Substitutions in a nanobody against an archaeal ParE toxin

The surface covered by this nanobody combined the edge of a beta strand near the target's N-terminus with the neighboring helices, where nonpolar side chains lay among charged and polar ones. The target was the ParE toxin of a type II toxin-antitoxin system, parDE, from an uncultured archaeon. All structures and binding effects described here were computed, not measured.

Target sequence: MVNFEVLIDEDAQKFLDNLPEKNQENVRSKLMLLEEDPFPGPGGNKELLNPKQKKLYRLHISRNYTAFYHIFSEEKTVRILWLGHIGQAHNLYGRFKN

Starting nanobody: QVQLVESGGGLVQAGDSLRLSCAASGRTLSNRDMGWFRQALGKEREFVAVILWIWGKTYYTDSVKGRFTISRDNAKNTVYLQMNSLKPEDTAVYYCARGKVISSRPKKSPEEYEYWGQGTQVTVSS

Backbone model:
């Protein structure tokens, strides 16, 4: 199967700008997994949140960070819309459920 | 704002090596896709190499594969181009550039880059 192109949107890029390099390396390694397989599986670190209009996925990155992303299957593209701390992700969860 | 400053160019003989440096001001460069382009007299700017943030993967134009190596030192906010086995055909002004987006695929057109250095001249005599 052809791998997905991973694109990181501006909001997620801004979050990365403020991370220490060690933490950026952790994020980078986990985002690489989305290129190979962006869909949820038994491990539970990827989850489909709200299937209404456009499916929104969540990736847990270690115990500290969460990414929200869309999958565009025809274009073989994953777009990382948001990246942030897990605490901030809970505040945004309601915006994406509906 | 991002400012990019290239250095390390000069006059060398065929077969020599040079290392170009691209130092950036600002904290954001180390987490972006970075590329090197070159422009020979009378020609359009052409892609040379790119290093991607996501995988650290490197991509090169065919004419420099095996001779040039792009790398980065995030602690110094600097990107390098190690140029080995230089040929007269490598003579050009070399530019570093910061990509507009972070992607897992290489962007090889100048339009995909938003900040550019002033360039450094590399001249290779036979």
């Amino acid at each position: 199967m052809v791998n997905f192109e991973v694109l990181i949107d501006e909001d997620a890029q801004k979050f990365l700008d403020n991370l220490p390099e060690k933490n950026q390396e952790n994020v980078r390694s986990k985002l690489m997994l989305l290129e190979e397989d962006p869909f949820p599986g038994p491990g539970g670190n990827k989850e489909l949140l709200n299937p209404k209009q456009k499916k929104l996925y969540r990736l847990h990155i270690s115990r500290n960070y969460t990414a929200f992303y869309h999958i565009f299957s025809e274009e073989k593209t994953v777009r990382i819309l948001w990246l942030g701390h897990i605490g901030q992700a809970h505040n945004l969860y309601g915006r994406f459920k509906n | 704002q991002v400012q990019l400053v290239e250095s390390g160019g000069g006059l060398v003989q065929a077969g020599d090596s040079l290392r170009l440096s691209c130092a950036a001001s600002g904290r954001t460069l180390s987490n972006r896709d970075m590329g090197w382009f070159r422009q020979a007299l009378g020609k359009e700017r052409e892609f040379v190499a790119v290093i991607l943030w996501i995988w650290g993967k490197t991509y090169y134009t065919d004419s420099v594969k095996g001779r040039f190596t792009i790398s980065r030192d995030n602690a110094k906010n600097t990107v390098y181009l190690q140029m080995n086995s230089l040929k007269p055909e490598d003579t050009a002004v070399y530019y570093c550039a910061r990509g507009k987006v972070i992607s897992s695929r290489p962007k090889k057109s100048p339009e995909e880059y938003e900040y550019w250095g002033q360039g450094t001249q590399v001249t290779v005599s036979s």

Numbering runs sequentially along each chain, without an antibody scheme. Every substitution was in the nanobody, and each mutant was built on and compared with the reference, meaning the best design up to that point.

Ile54→Val, in CDR2, was predicted to weaken binding. Isoleucine had rested against target Val6, whereas the shorter valine met target Arg28 instead, and the nanobody's Trp55 lost its hydrogen bond to target Glu35. Trimming the side chain probably loosened the loop's fit.

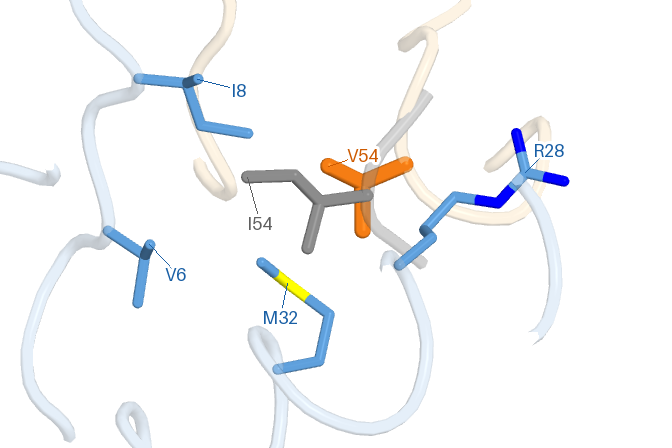
Ile54→Val is shown with target Val6, Ile8, Arg28 and Met32, with the old side chain gray, the new one orange and target residues blue. The close-ups each come from a single predicted structure, whose polar contacts are dashed; the text goes by what most predictions agree on, which may be fewer bonds.

For Val101→Asp, in CDR3, predicted binding was much weaker. Valine had only grazed target Gln13, and the mutant had no reliable docked arrangement. So slight a contact explained little, although a new charge may have disturbed the loop.

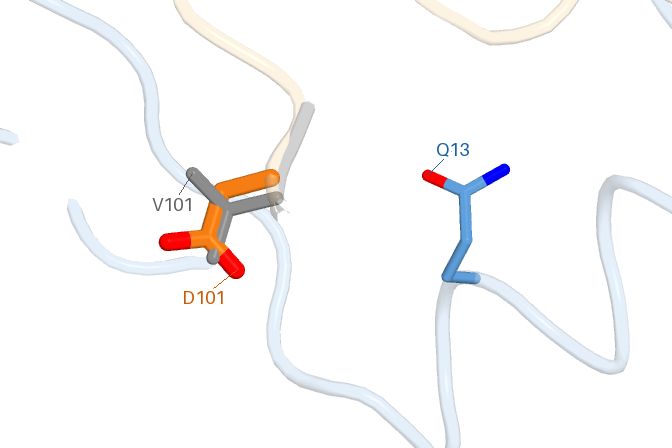
Val101→Asp is shown beside target Gln13.

Ile102→Tyr, also in CDR3, had a strongly negative predicted effect. Isoleucine had made a main-chain hydrogen bond with target Ile8 while nestling against Ile8 and Gln13. No convincing complex emerged with tyrosine, whose ring may have been too bulky for the backbones to pair.

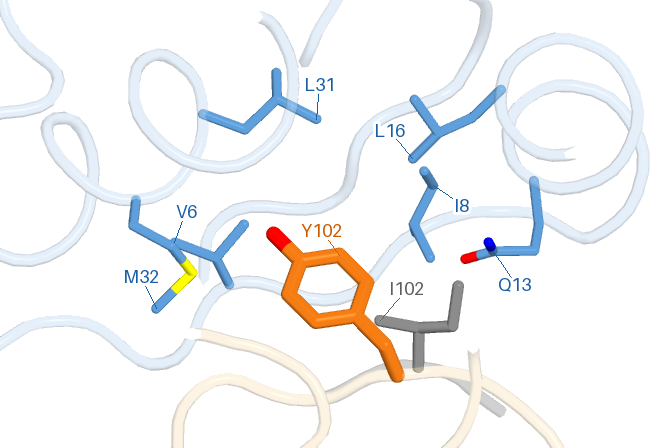
Ile102→Tyr is shown with target Val6, Ile8, Gln13, Leu16, Leu31 and Met32.

Arg105→Pro, further along CDR3, was predicted to diminish binding sharply. Arginine had hydrogen-bonded to the backbone of target Asn3 and lain against Glu5, and the mutant could not be placed with confidence. Proline lacks that reach and restricts the main chain, either of which could have mattered beside the target strand.

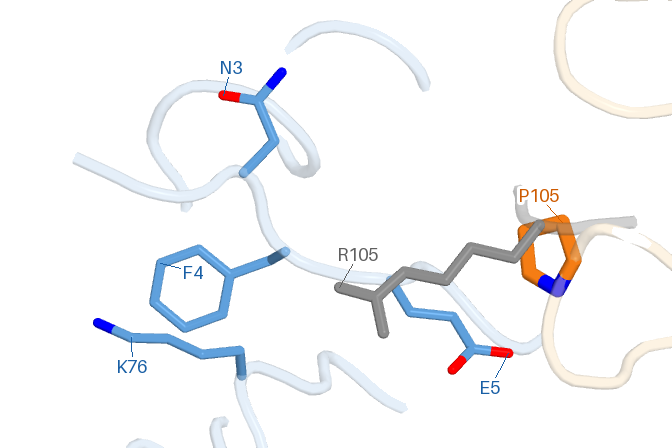
Arg105→Pro is shown with target Asn3, Phe4, Glu5 and Lys76.

Ile54→Val together with Gly56→Arg, both in CDR2, was predicted to boost binding. The nanobody shifted, and Val54 left target Val6 for Ile8, Leu16 and Arg28, with a backbone hydrogen bond to the last. Where glycine had made no lasting contact, Arg56 formed a salt bridge with target Glu21, hydrogen-bonded to Gln24 and leaned on Arg28 despite their like charges. The nanobody's Trp53 gained contact with target Asp17 and its Trp55 with Ile8, while in CDR1 Asn31 lost its bond to Asp17 and Arg32 let go of Gln13. Since Val54 alone had been unfavorable, the gain likely came from arginine reaching the polar helix surface. Both substitutions entered the reference.

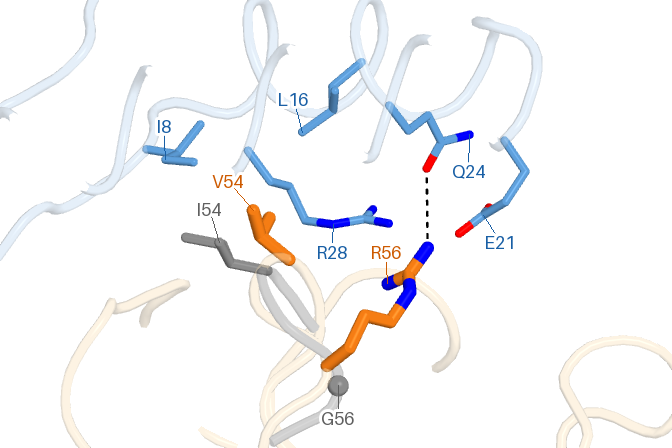
Ile54→Val and Gly56→Arg are shown with target Ile8, Leu16, Glu21, Gln24 and Arg28.

With Val54→Lys in CDR2 and Lys107→Arg in CDR3, predicted binding became far weaker. Val54 had sat against target Ile8, Leu16 and Arg28, and Lys107 had formed a salt bridge with target Glu5. The mutant's placement was uncertain. A positive charge among nonpolar groups and beside an arginine seemed the likelier problem, but the two changes were not separated.

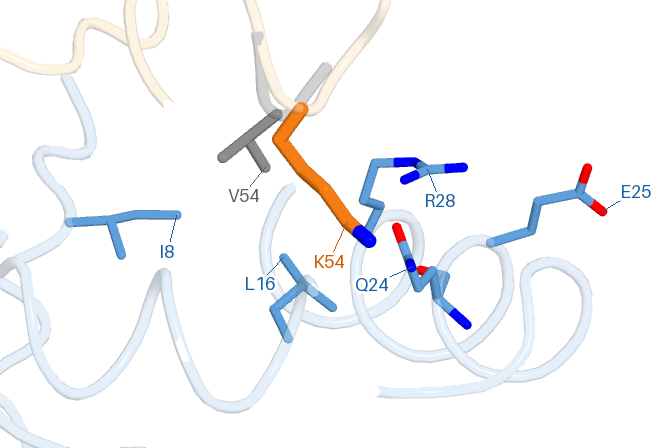
Val54→Lys is shown with target Ile8, Leu16, Gln24, Glu25 and Arg28.

The CDR3 pair Ser104→Gly and Arg105→Lys was predicted to weaken binding greatly. Serine had paired with the backbone of target Val6 and hydrogen-bonded to Glu35, while arginine had touched target Asn3 and Glu5. No dependable binding geometry remained. Losing the hydroxyl, loosening the backbone or shortening the basic side chain could each have contributed.

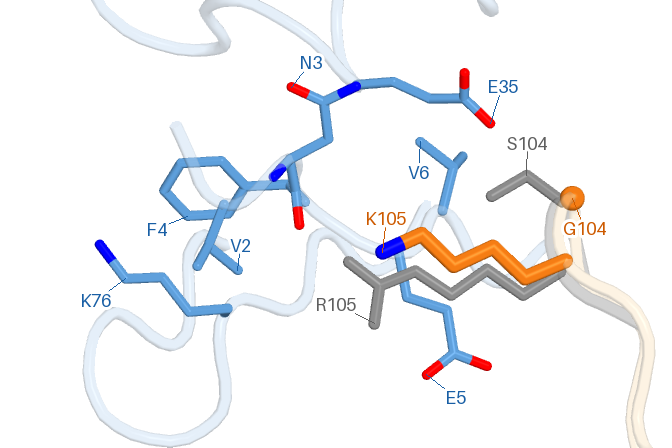
Ser104→Gly and Arg105→Lys are shown with target Asn3, Phe4, Glu5, Val6 and Glu35.

Combining Trp55→Tyr in CDR2 with Lys107→Gly in CDR3 gave a strongly negative predicted effect. Tryptophan had covered target Val6, Ile8 and Met32, and lysine had paired with target Glu5. The model found no settled complex, perhaps because a smaller ring covered the nonpolar patch poorly, the salt bridge was gone, or both.

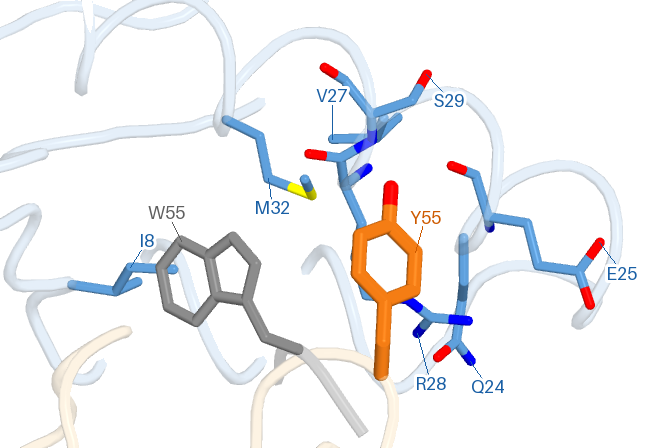
Trp55→Tyr is shown with nearby target residues including Ile8, Val27, Arg28 and Met32.

Ser104→Thr alone was predicted to diminish binding substantially. Threonine kept the bonds to the backbone of target Val6 and added contact with Met32, but lost serine's hydrogen bond to Glu35. Elsewhere, the nanobody's Arg32 regained target Gln13, but Trp53, Trp55 and Arg56 lost contacts with target Asp17, Ile8 and Gln24, respectively. The extra methyl group may have misdirected the hydroxyl and nudged CDR2 out of place.

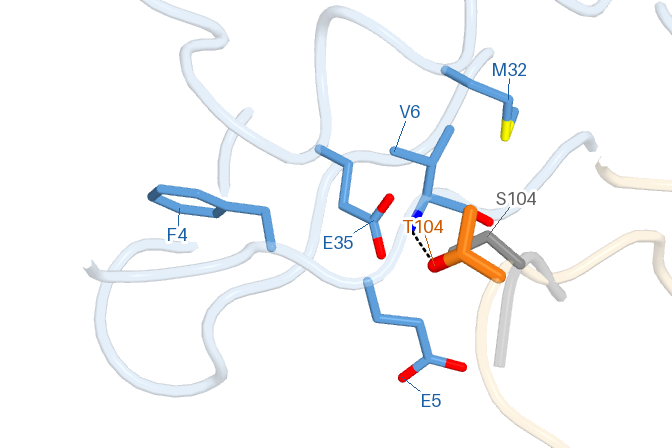
Ser104→Thr is shown with target Phe4, Glu5, Val6, Met32 and Glu35.

Arg32→Tyr, in CDR1, was predicted to strengthen binding. Arginine had held no consistent contact in the reference, whereas tyrosine hydrogen-bonded to target Glu10. Its rigid ring plausibly presented a donor to the carboxylate more steadily than flexible arginine had. The gain came even though the nanobody's Trp53 lost target Asp17 and its Val54 eased away from Ile8. This mutant became the reference.

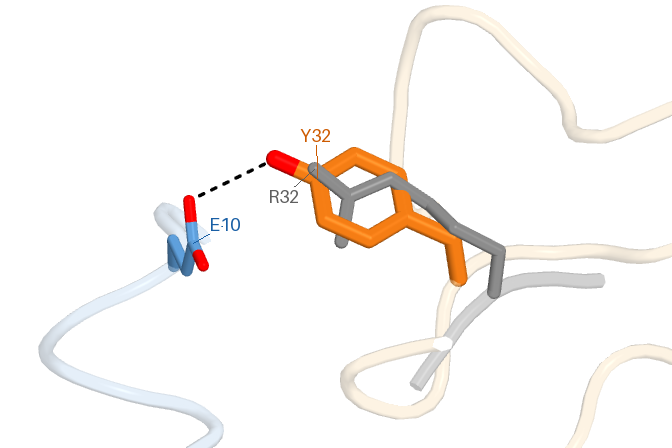
Arg32→Tyr is shown beside target Glu10.

When Ile102→Tyr was paired with Ser103→Gln in CDR3, predicted binding was much weaker. Isoleucine had lain against target Ile8 and Gln13, and serine had hydrogen-bonded to target Glu5. The mutant lacked a credible docking position. Tyr102 had already done this by itself, so little could be learned about glutamine.

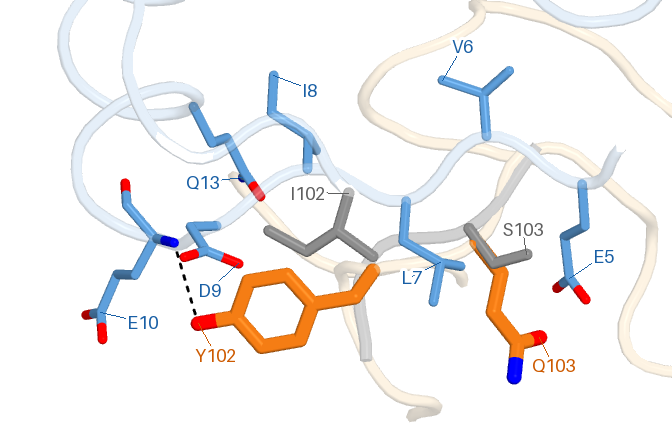
Ile102→Tyr and Ser103→Gln are shown with target Glu5 through Glu10 and Gln13.

The predicted effect of Ser104→His was strongly negative. Serine had fitted against target Val6 and Met32 while bonding to Glu35, and with histidine the complex could not be modelled confidently. Taken with the threonine result, this suggested little room for anything larger than serine.

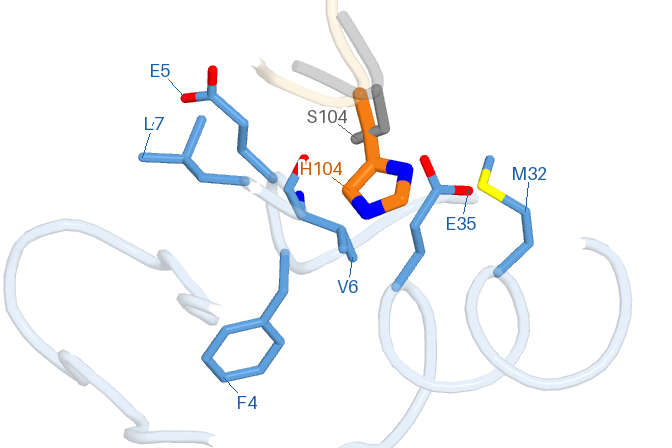
Ser104→His is shown with target Phe4 through Leu7, Met32 and Glu35.

Val54→Ala was predicted to weaken binding severely. In this reference, valine only brushed target Ile8, Gln13, Leu16 and Arg28, yet alanine left no well-defined complex. Those light contacts did not explain the loss, though valine may have supported the shape of CDR2.

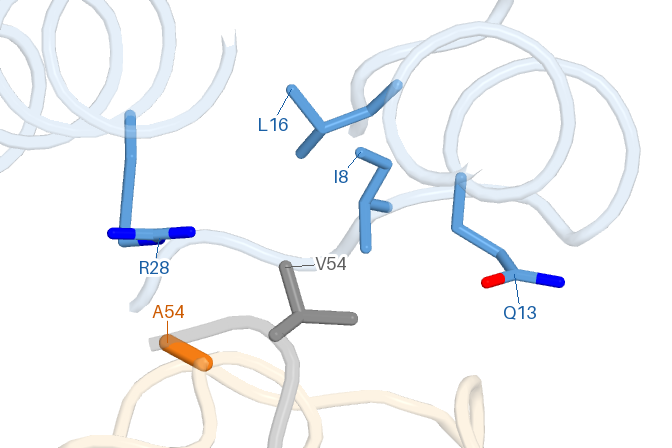
Val54→Ala is shown with target Ile8, Gln13, Leu16 and Arg28.

For Asn31→His, in CDR1, predicted binding was weaker. Asparagine had rested on target Gln13 and hydrogen-bonded to it, while histidine merely skimmed Gln13 and Asp17. The nanobody's Trp53 picked up both residues, but Ile102 lost its packing against target Ile8 and Ser104 against Met32. The compact amide apparently suited this spot better than a ring.

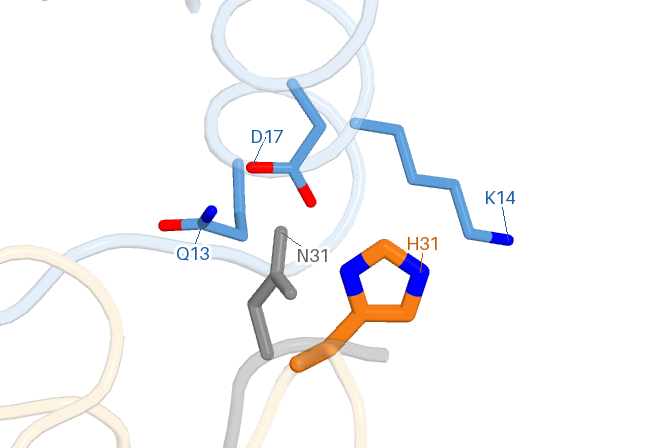
Asn31→His is shown with target Gln13, Lys14 and Asp17.

Ser103→Gly with Ser104→Thr was predicted to diminish binding heavily. The two CDR3 serines had hydrogen-bonded to target Glu5 and Glu35, respectively, and no trustworthy placement survived their replacement. Threonine had been costly alone, so the share due to glycine remained unknown.

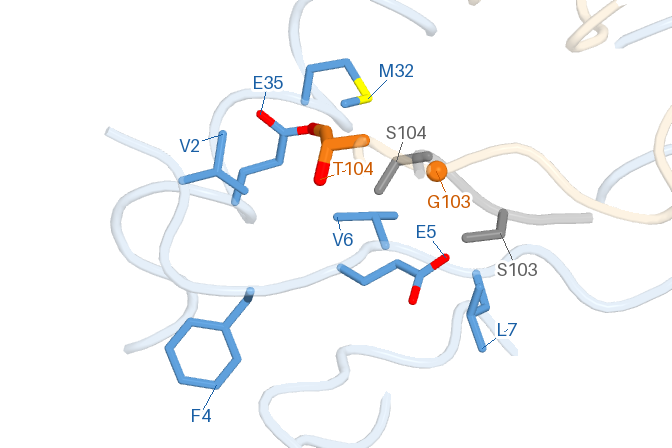
Ser103→Gly and Ser104→Thr are shown with target Glu5, Val6, Leu7, Met32 and Glu35.

Ile102→Val with Ser103→Arg made predicted binding far weaker. Valine preserved isoleucine's contacts with target Ile8 and Gln13, and arginine replaced serine's hydrogen bond to Glu5 with a salt bridge while lying against Glu5 and Leu7. However, the nanobody's Asn31 lost its bond to target Gln13, and Trp55 lost Ile8. The locally attractive contacts did not account for so large a drop, and neither substitution could be singled out.

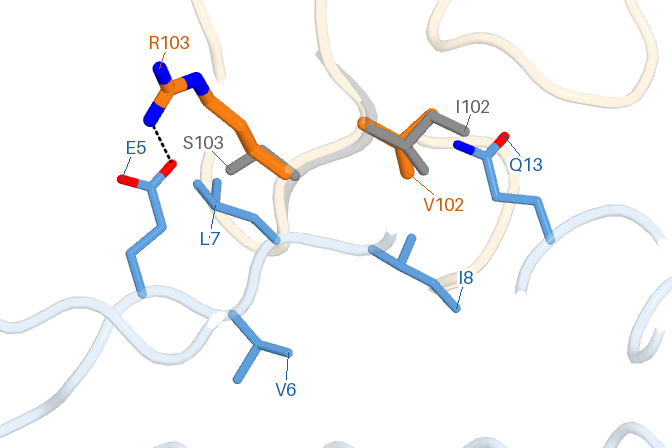
Ile102→Val and Ser103→Arg are shown with target Glu5 through Ile8 and Gln13.

The best design overall carried Arg32→Tyr, Ile54→Val and Gly56→Arg. Its predicted binding was much stronger than that of the starting nanobody, with moderate confidence in the modelled interface.

Final nanobody: QVQLVESGGGLVQAGDSLRLSCAASGRTLSNYDMGWFRQALGKEREFVAVILWVWRKTYYTDSVKGRFTISRDNAKNTVYLQMNSLKPEDTAVYYCARGKVISSRPKKSPEEYEYWGQGTQVTVSS

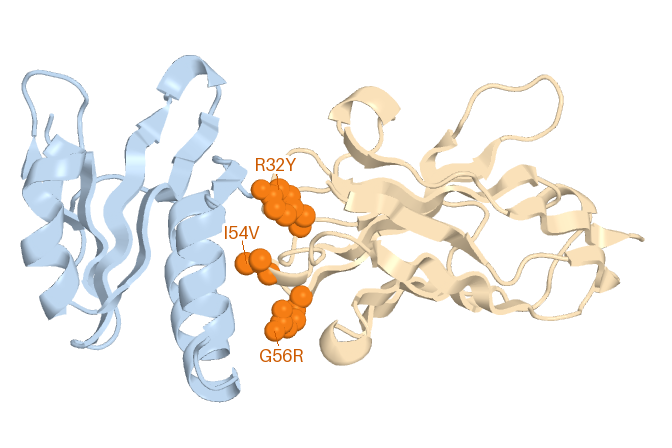
The final complex is shown with the target pale blue, the nanobody pale orange and the side chains that differ from the start as orange spheres.

Against this target, the predictions favored a CDR3 that paired with the exposed strand, using the backbones of Ile102 and Ser104 to meet target Ile8 and Val6. They preferred a branched aliphatic side chain at nanobody position 102 and a small hydroxyl at 104, directed toward target Glu35. Ser103, Arg105 and Lys107 surrounded target Glu5, although most changes there were tried only in pairs. In CDR2, the best model used Trp55's broad ring to cover target Val6, Ile8, Leu31 and Met32, a medium-sized nonpolar residue at 54, and Arg56's long, positive side chain to reach target Glu21 and Gln24. In CDR1, it used an amide at 31 for target Gln13 and a tyrosine at 32 for Glu10. The predictions argued against added bulk at nanobody positions 102 and 104, aspartate at 101, proline at 105, alanine at 54 and histidine at 31.